Engineer: The target is an acyl carrier protein from Micromonosporaceae, possibly a single domain of it, and the binder is a nanobody. Numbering runs sequentially along each chain, not by an antibody scheme.

Target: MSTDLQTMVRDRIAQVLTDVTPAELDMSADLADQYGLTSLNKVLLVMSVCDESGVDVAHFTEQDVAAVRSGDDLVTALTAHQGAVA

Starting nanobody: QVQLQESGGGLVQPGGSLRLSCAASGTISGIELLGWYRQAPGKERELVASIFNSGSGLYAESVEGRFTISRDNVKNTLYLQMNSLKPEDTAMYYCRDLLSSSWGQGTQVTVSS

Co-folded model of the target and the binder:
Amino acid sequence: MSTDLQTMVRDRIAQVLTDVTPAELDMSADLADQYGLTSLNKVLLVMSVCDESGVDVAHFTEQDVAAVRSGDDLVTALTAHQGAVA
Amino acid sequence: QVQLQESGGGLVQPGGSLRLSCAASGTISGIELLGWYRQAPGKERELVASIFNSGSGLYAESVEGRFTISRDNVKNTLYLQMNSLKPEDTAMYYCRDLLSSSWGQGTQVTVSS
């Protein structure tokens, strides 16, 4: 179904983390706890995946960003916001 | 889109402080994410601080504890308070709506020992 979206998100996360390959990345893991993702780098990550997928990042509130803890969470959030496009 | 203009840069000694300002041409209360980037000579632009419309700020590891981002949605102004400045903070600083594709002229911060 959304394998292209999952692949894109996986690739962008690996780019932000620098020391993990996309293949090694555990998409279910907490990115801060497992990989040391900082809150600012999470914002950069969200912006990057929104730009690539065409999702308007203006719809991501502080609470929405906080709810994204894993790669799977980010894929879910992007899918939800794609459905909100008018 | 709102246009943003940076000011407040200058030459400062290590350990010193500067406050950067970012004046908007219009209302910023509808902009969820504003931020400050910097670009040091020979390096790529990097996001150093961002702020949600709620007022919550997020910071790069290299500046956390030293820089404070703030926004005044009444005055339509974004600020960056920079304390305990180090030579590696030397860069051109840009404020930006993080959704925008355009860049302003920036304001130069030089920290010289």
């Amino acid at each position: 179904m959304s394998t292209d979206l999952q692949t894109m998100v996986r690739d962008r996360i690996a780019q932000v983390l620098t020391d993990v390959t996309p293949a090694e990345l555990d998409m279910s893991a907490d990115l801060a706890d497992q990989y040391g993702l900082t809150s600012l780098n999470k914002v950069l990550l969200v912006m990057s995946v929104c730009d690539e997928s065409g999702v308007d990042v203006a719809h991501f509130t502080e609470q929405d960003v906080a709810a994204v803890r894993s790669g799977d969470d980010l894929v879910t959030a992007l899918t939800a916001h794609q459905g909100a496009v008018a | 889109q709102v246009q943003l203009q940076e000011s407040g840069g200058g030459l400062v000694q290590p350990g010193g402080s500067l406050r950067l300002s970012c004046a908007a041409s219009g209302t910023i209360s509808g902009i969820e994410l504003l931020g400050w980037y910097r670009q040091a000579p020979g390096k790529e632009r990097e996001l150093v601080a961002s702020i949600f419309n709620s007022g919550s700020g997020l910071y790069a590891e290299s500046v956390e504890g030293r820089f404070t981002i703030s926004r005044d949605n009444v005055k339509n102004t974004l600020y960056l308070q920079m304390n305990s400045l180090k030579p590696e903070d030397t860069a051109m600083y840009y404020c930006r709506d993080l959704l925008s594709s355009s860049w302003g002229q920036g304001t130069q911060v030089t920290v010289s020992s």

Where is the site?

Analyst: It is a largely helical patch spanning target residues Thr38 to Met47 and Val57 to Val65. Every structure and binding effect here, however plausible, is computed rather than measured.

Engineer: The first round is Leu99→Phe in CDR3. What does the leucine touch?

Analyst: The starting design has no reliable pose, so no contacts can be assigned. Predicted binding is essentially unchanged, and the pose remains uncertain. The start stays the incumbent.

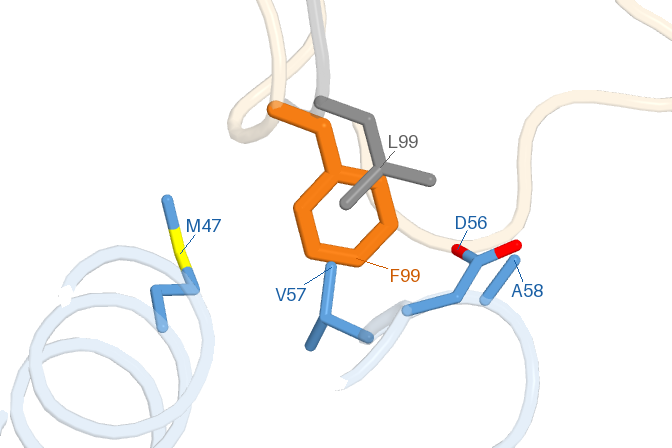
Leu99→Phe near target Met47, Val57 and Ala58, with the old side chain gray, the new one orange and target residues blue. Each close-up shows one of several predicted models, with close polar atoms joined by dashes; only those that persist from model to model count as bonds in the text.

Engineer: What about Phe52→Trp/Leu99→Phe, adding a CDR2 edit?

Analyst: Neither old residue has a defined contact. The pair is predicted to stabilize the complex greatly and becomes the incumbent. Trp52 lies against target Thr61, Glu62 and Val65, and Phe99 against target Val57. Since Phe99 alone changes little, the broader indole probably supplies a missing anchor, though it may need Phe99's help.

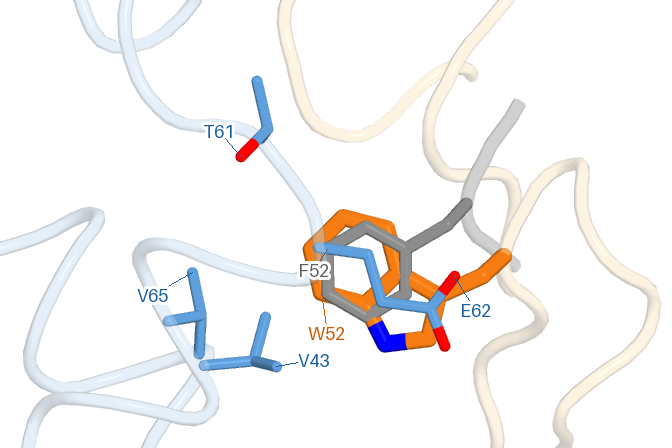
Phe52→Trp beside target Thr61, Glu62 and Val65.

Engineer: Next is Glu32→Lys/Ser56→Arg, in CDR1 and CDR2.

Analyst: Binder Glu32 hydrogen-bonds to the backbone of target Glu62, close to its negative charge, and Ser56 also hydrogen-bonds to Glu62. Predicted binding is improved, and both edits carry forward. Lys32 bonds to the target's Ala58 backbone, while Arg56 forms a salt bridge with Glu62. Relieving repulsion and adding attraction may both help.

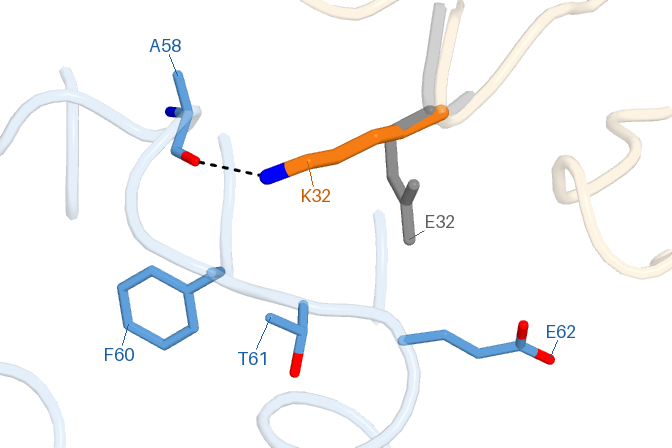
Glu32→Lys with target Ala58, Phe60 and Glu62.

Engineer: And Ser100→Gly in CDR3?

Analyst: The serine has no persistent target contact. The variant is a better predicted binder and takes over as incumbent. Glycine makes no steady contact either, but neighboring Phe99 gains target Met47 and Phe60, while Arg56 loses its salt bridge. A more flexible backbone may let the ring settle.

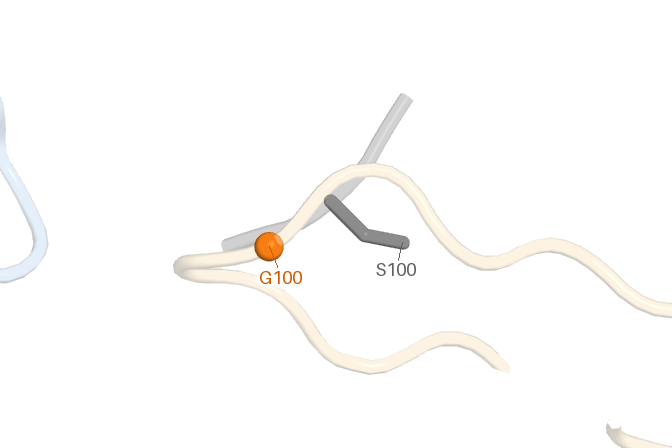
Ser100→Gly, with no target residue close enough to draw.

Engineer: How does Leu33→Val/Leu58→Phe fare?

Analyst: Leu33 in CDR1 rests on target Val43, and Leu58 in CDR2 on target Ser39 and Leu40. Predicted binding is sharply reduced, so the incumbent stands. Phe58 keeps both partners, but Val33 loses Val43, binder Glu61 leaves target Thr38, and Phe99 leaves target Phe60. Valine may be too short, although the edits cannot be separated.

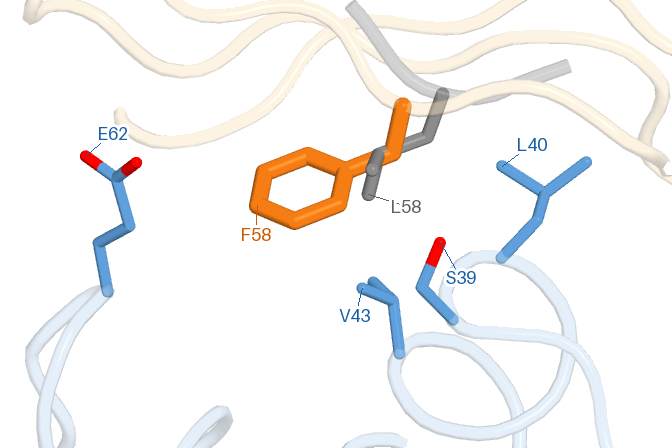
Leu58→Phe near target Ser39, Leu40 and Val43.

Engineer: Now take Lys32→Asn/Trp52→Phe.

Analyst: In the incumbent, Lys32 hydrogen-bonds to the backbone of target Ala58 and Phe60, and Trp52 covers target Thr61, Glu62 and Val65. The pair is predicted to destabilize the complex severely and is dropped. No dependable pose remains, perhaps because two anchors shrink at once.

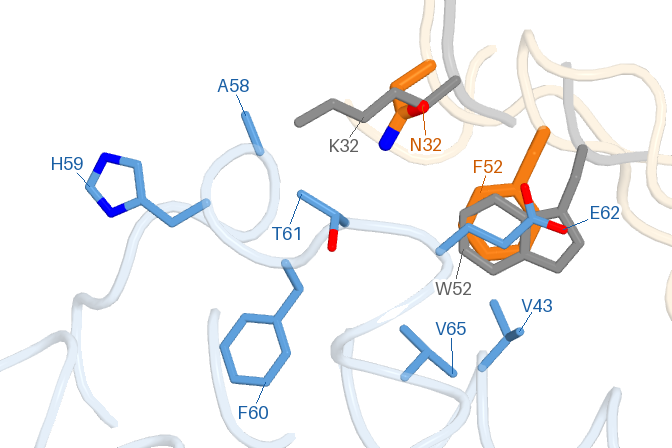
Lys32→Asn/Trp52→Phe amid target Ala58, Phe60, Thr61, Glu62 and Val65.

Engineer: What does Ser29→Ala do in CDR1?

Analyst: Ser29 has no lasting contact with the target. Predicted binding is about the same, and the incumbent stays. Alanine has none either, so the hydroxyl seems dispensable.

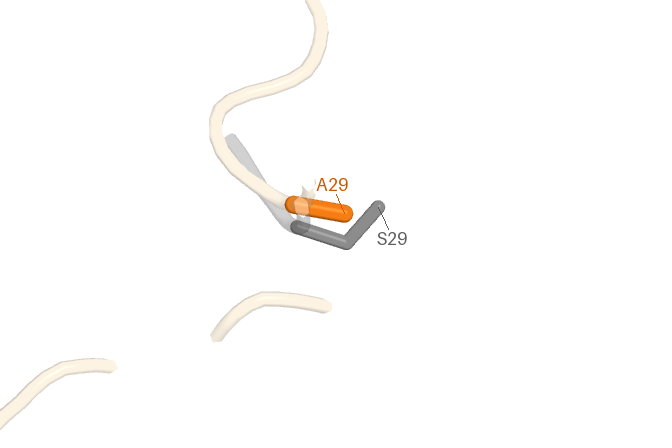
Ser29→Ala, with no target residue within drawing range.

Engineer: And Asn53→Ser in CDR2?

Analyst: Asn53 makes no steady target contact. Predicted binding is effectively unchanged, so the edit is not kept. Serine likewise stays clear, even next to Trp52.

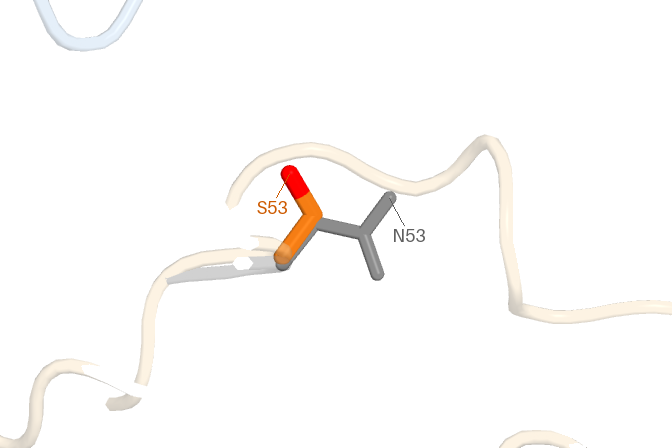
Asn53→Ser, with no target residue near enough to show.

Engineer: The next round is Ser54→Gly/Phe99→Ile.

Analyst: Ser54 in CDR2 hydrogen-bonds to target Glu62, and Phe99 nestles against target Met47, Val57, Ala58 and Phe60. This is a much poorer predicted binder and is set aside. Gly54 loses the bond, and Ile99 keeps only Val57 and Ala58. Lys32 also loses target Phe60, and Leu33 target Val43. Both the missing hydroxyl and the missing ring could matter.

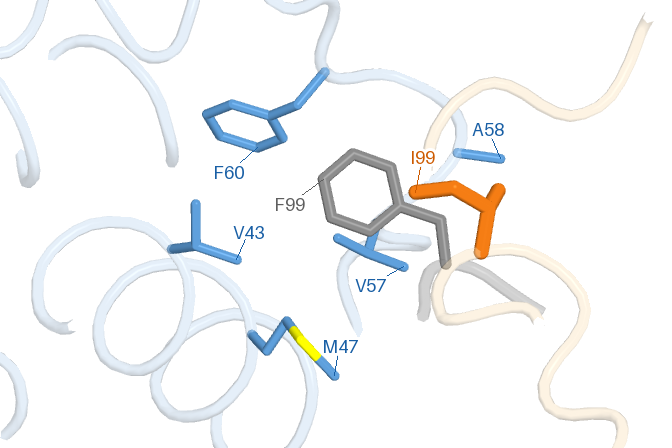
Phe99→Ile with target Met47, Val57, Ala58 and Phe60.

Engineer: What about Trp52→Phe/Gly100→Ser?

Analyst: Trp52 sits on target Thr61, Glu62 and Val65, while Gly100 has no steady partner. Predicted binding is greatly reduced, and the incumbent holds. The pose becomes uncertain. Earlier designs dock with Ser100, which points toward the smaller ring as the likelier cause.

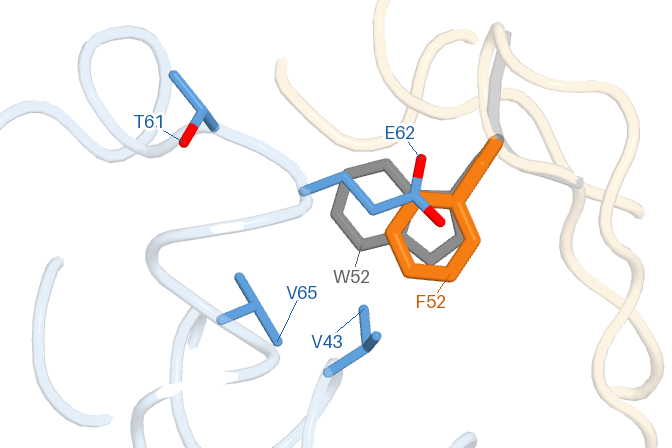
Trp52→Phe overlaid on the earlier pose, near target Thr61, Glu62 and Val65.

Engineer: And Phe99→Gly by itself?

Analyst: The ring contacts target Met47, Val57, Ala58 and Phe60. Removing it is predicted to destabilize the complex markedly, so it stays. Glycine only grazes Val57, and Lys32 loses its bond to target Phe60. Arg56 regains the salt bridge with target Glu62, which apparently cannot replace hydrophobic packing.

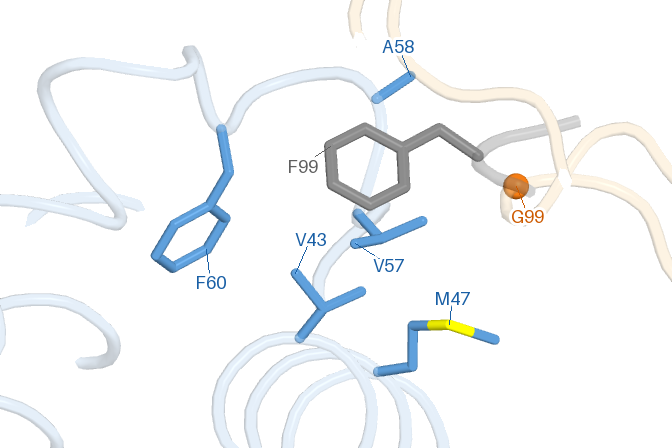
Phe99→Gly facing target Met47, Val57, Ala58 and Phe60.

Engineer: How about Ser50→Lys in CDR2?

Analyst: Ser50 just brushes target Leu40. The variant is a far poorer predicted binder and is discarded. It has no reliable pose, possibly because a long, charged side chain cannot fit against that hydrophobic surface.

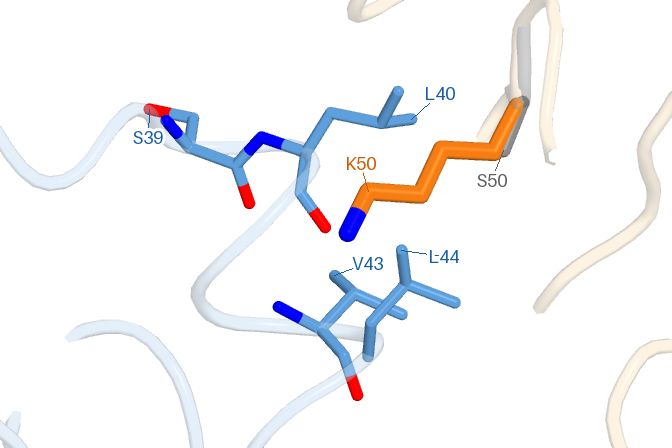
Ser50→Lys superimposed on the earlier pose, near target Leu40, Val43 and Leu44.

Engineer: What happens with Trp52→Arg?

Analyst: The indole spans target Thr61, Glu62 and Val65. Predicted binding is strongly reduced, and tryptophan is retained. With arginine, no pose is well defined. Although Glu62 is acidic, this spot seems to need a broad ring more than a positive charge.

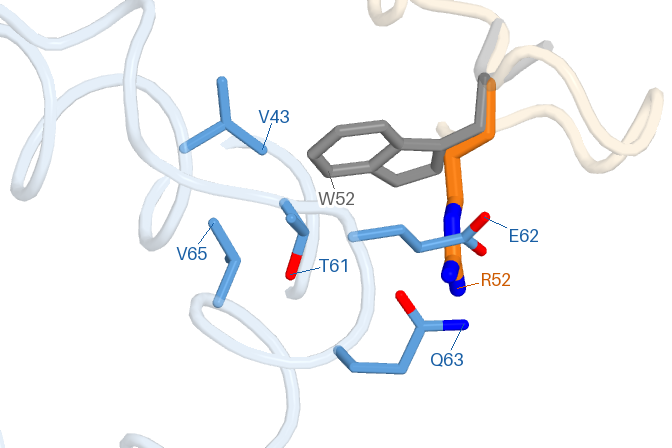
Trp52→Arg placed on the earlier pose, beside target Thr61, Glu62 and Val65.

Engineer: And Phe99→Val?

Analyst: Again the old ring touches target Met47, Val57, Ala58 and Phe60. The edit is predicted to destabilize the complex substantially and is not adopted. Valine reaches only Val57 and Ala58, while Lys32 loses target Phe60 and Leu33 target Val43. This mirrors isoleucine, suggesting that hydrophobicity is insufficient without the ring's reach.

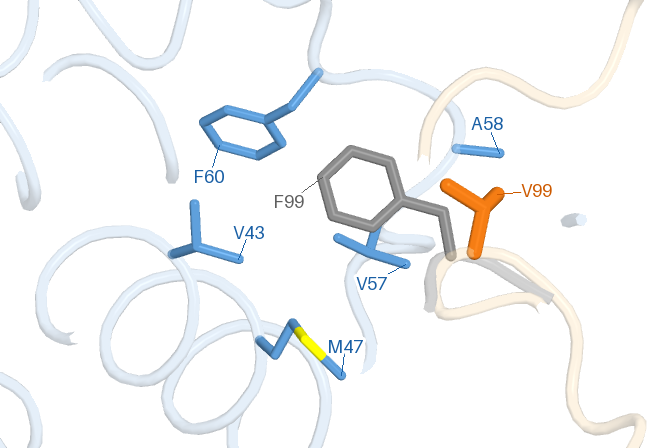
Phe99→Val with target Met47, Val57, Ala58 and Phe60.

Engineer: What does Leu58→Asp do?

Analyst: Binder Leu58 leans on target Ser39 and Leu40. Predicted binding is roughly unchanged, and the incumbent remains. Aspartate keeps Ser39 but loses Leu40, and binder Glu61 comes off target Thr38. Those contacts probably contribute little.

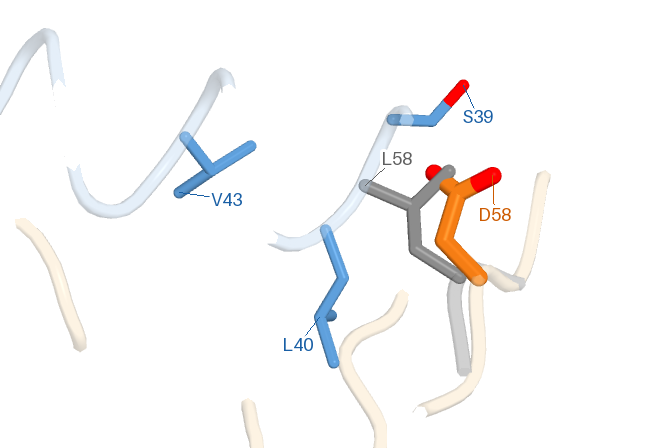
Leu58→Asp near target Ser39, Leu40 and Val43.

Engineer: Consider Lys32→Phe/Leu58→Phe.

Analyst: Lys32 bonds to the target backbone at Ala58 and Phe60, and Leu58 meets target Ser39 and Leu40. The result is a much poorer predicted binder, so neither edit is kept. No trustworthy pose emerges. Phenylalanine's side chain cannot make lysine's hydrogen bonds, but Phe58 appears in another unfavorable pair, so its bulk may also be responsible.

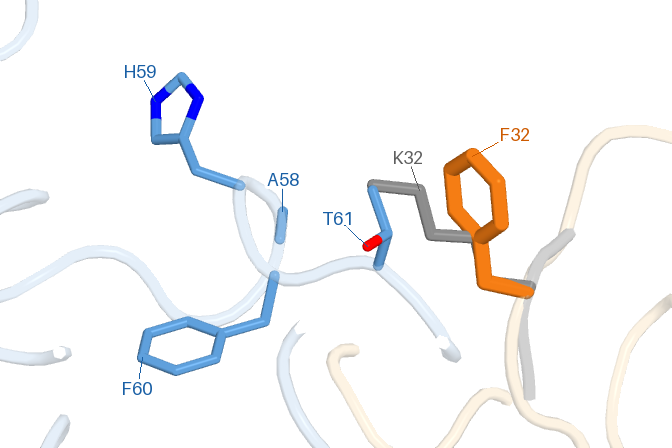
Lys32→Phe laid over the earlier pose, near target Ala58, His59 and Phe60.

Engineer: And Trp52→Phe/Arg56→Thr?

Analyst: Trp52 covers target Thr61, Glu62 and Val65, and Arg56 hydrogen-bonds to target Ser39. Predicted binding is heavily reduced, leaving the incumbent in place. Phe52 retains only Glu62, which Thr56 also touches and hydrogen-bonds to. Lys32 gains packing on target Ala58, but it and Phe99 both lose target Phe60, and binder Glu61 loses target Thr38. The smaller ring is a plausible cause, though not isolated.

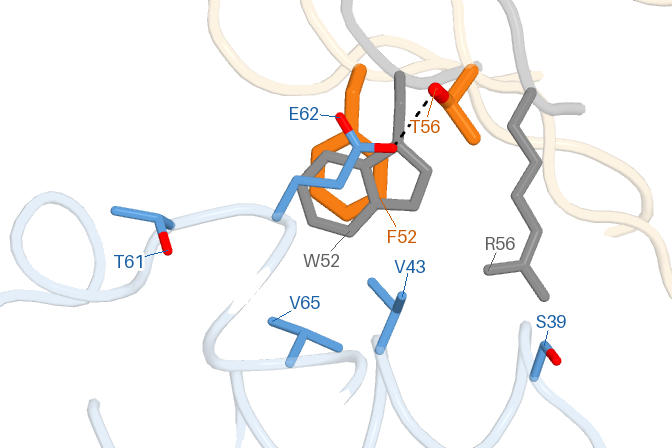
Trp52→Phe/Arg56→Thr with target Ser39, Thr61, Glu62 and Val65.

Engineer: Which design comes out best overall?

Analyst: The incumbent from the fourth round, carrying Glu32→Lys/Phe52→Trp/Ser56→Arg/Leu99→Phe/Ser100→Gly. It is a far better predicted binder than the start, with a confidently modelled interface.

Its sequence: QVQLQESGGGLVQPGGSLRLSCAASGTISGIKLLGWYRQAPGKERELVASIWNSGRGLYAESVEGRFTISRDNVKNTLYLQMNSLKPEDTAMYYCRDLFGSSWGQGTQVTVSS

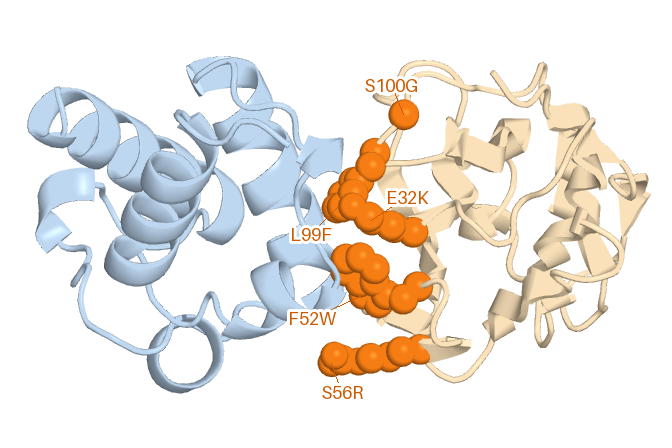
The whole final complex, target pale blue and binder pale orange, with side chains that differ from the start as orange spheres.

Engineer: So what does this target want from a binder?

Analyst: The predictions favor two aromatic anchors: Trp52 on target Thr61, Glu62 and Val65, and Phe99 on target Met47, Val57, Ala58 and Phe60, with a flexible Gly100 beside it.

Around them, the favored design places hydrogen-bond donors: Lys32 to the target's Ala58 and Phe60 backbone, Ser54 to target Glu62, and Arg56 to target Ser39. Leucines complete the hydrophobic face, with binder Leu33 on target Val43, framework Leu47 on target Leu40 and Leu44, and binder Leu98 on target Met47. None of these supporting residues is tested alone.

Binder positions 29 and 53 tolerate the small substitutions tried, and 58 accepts aspartate. The predictions argue against shrinking either anchor, trading Trp52 for a charge, or putting lysine at binder position 50, and more tentatively against an acid at 32 or phenylalanine at 58.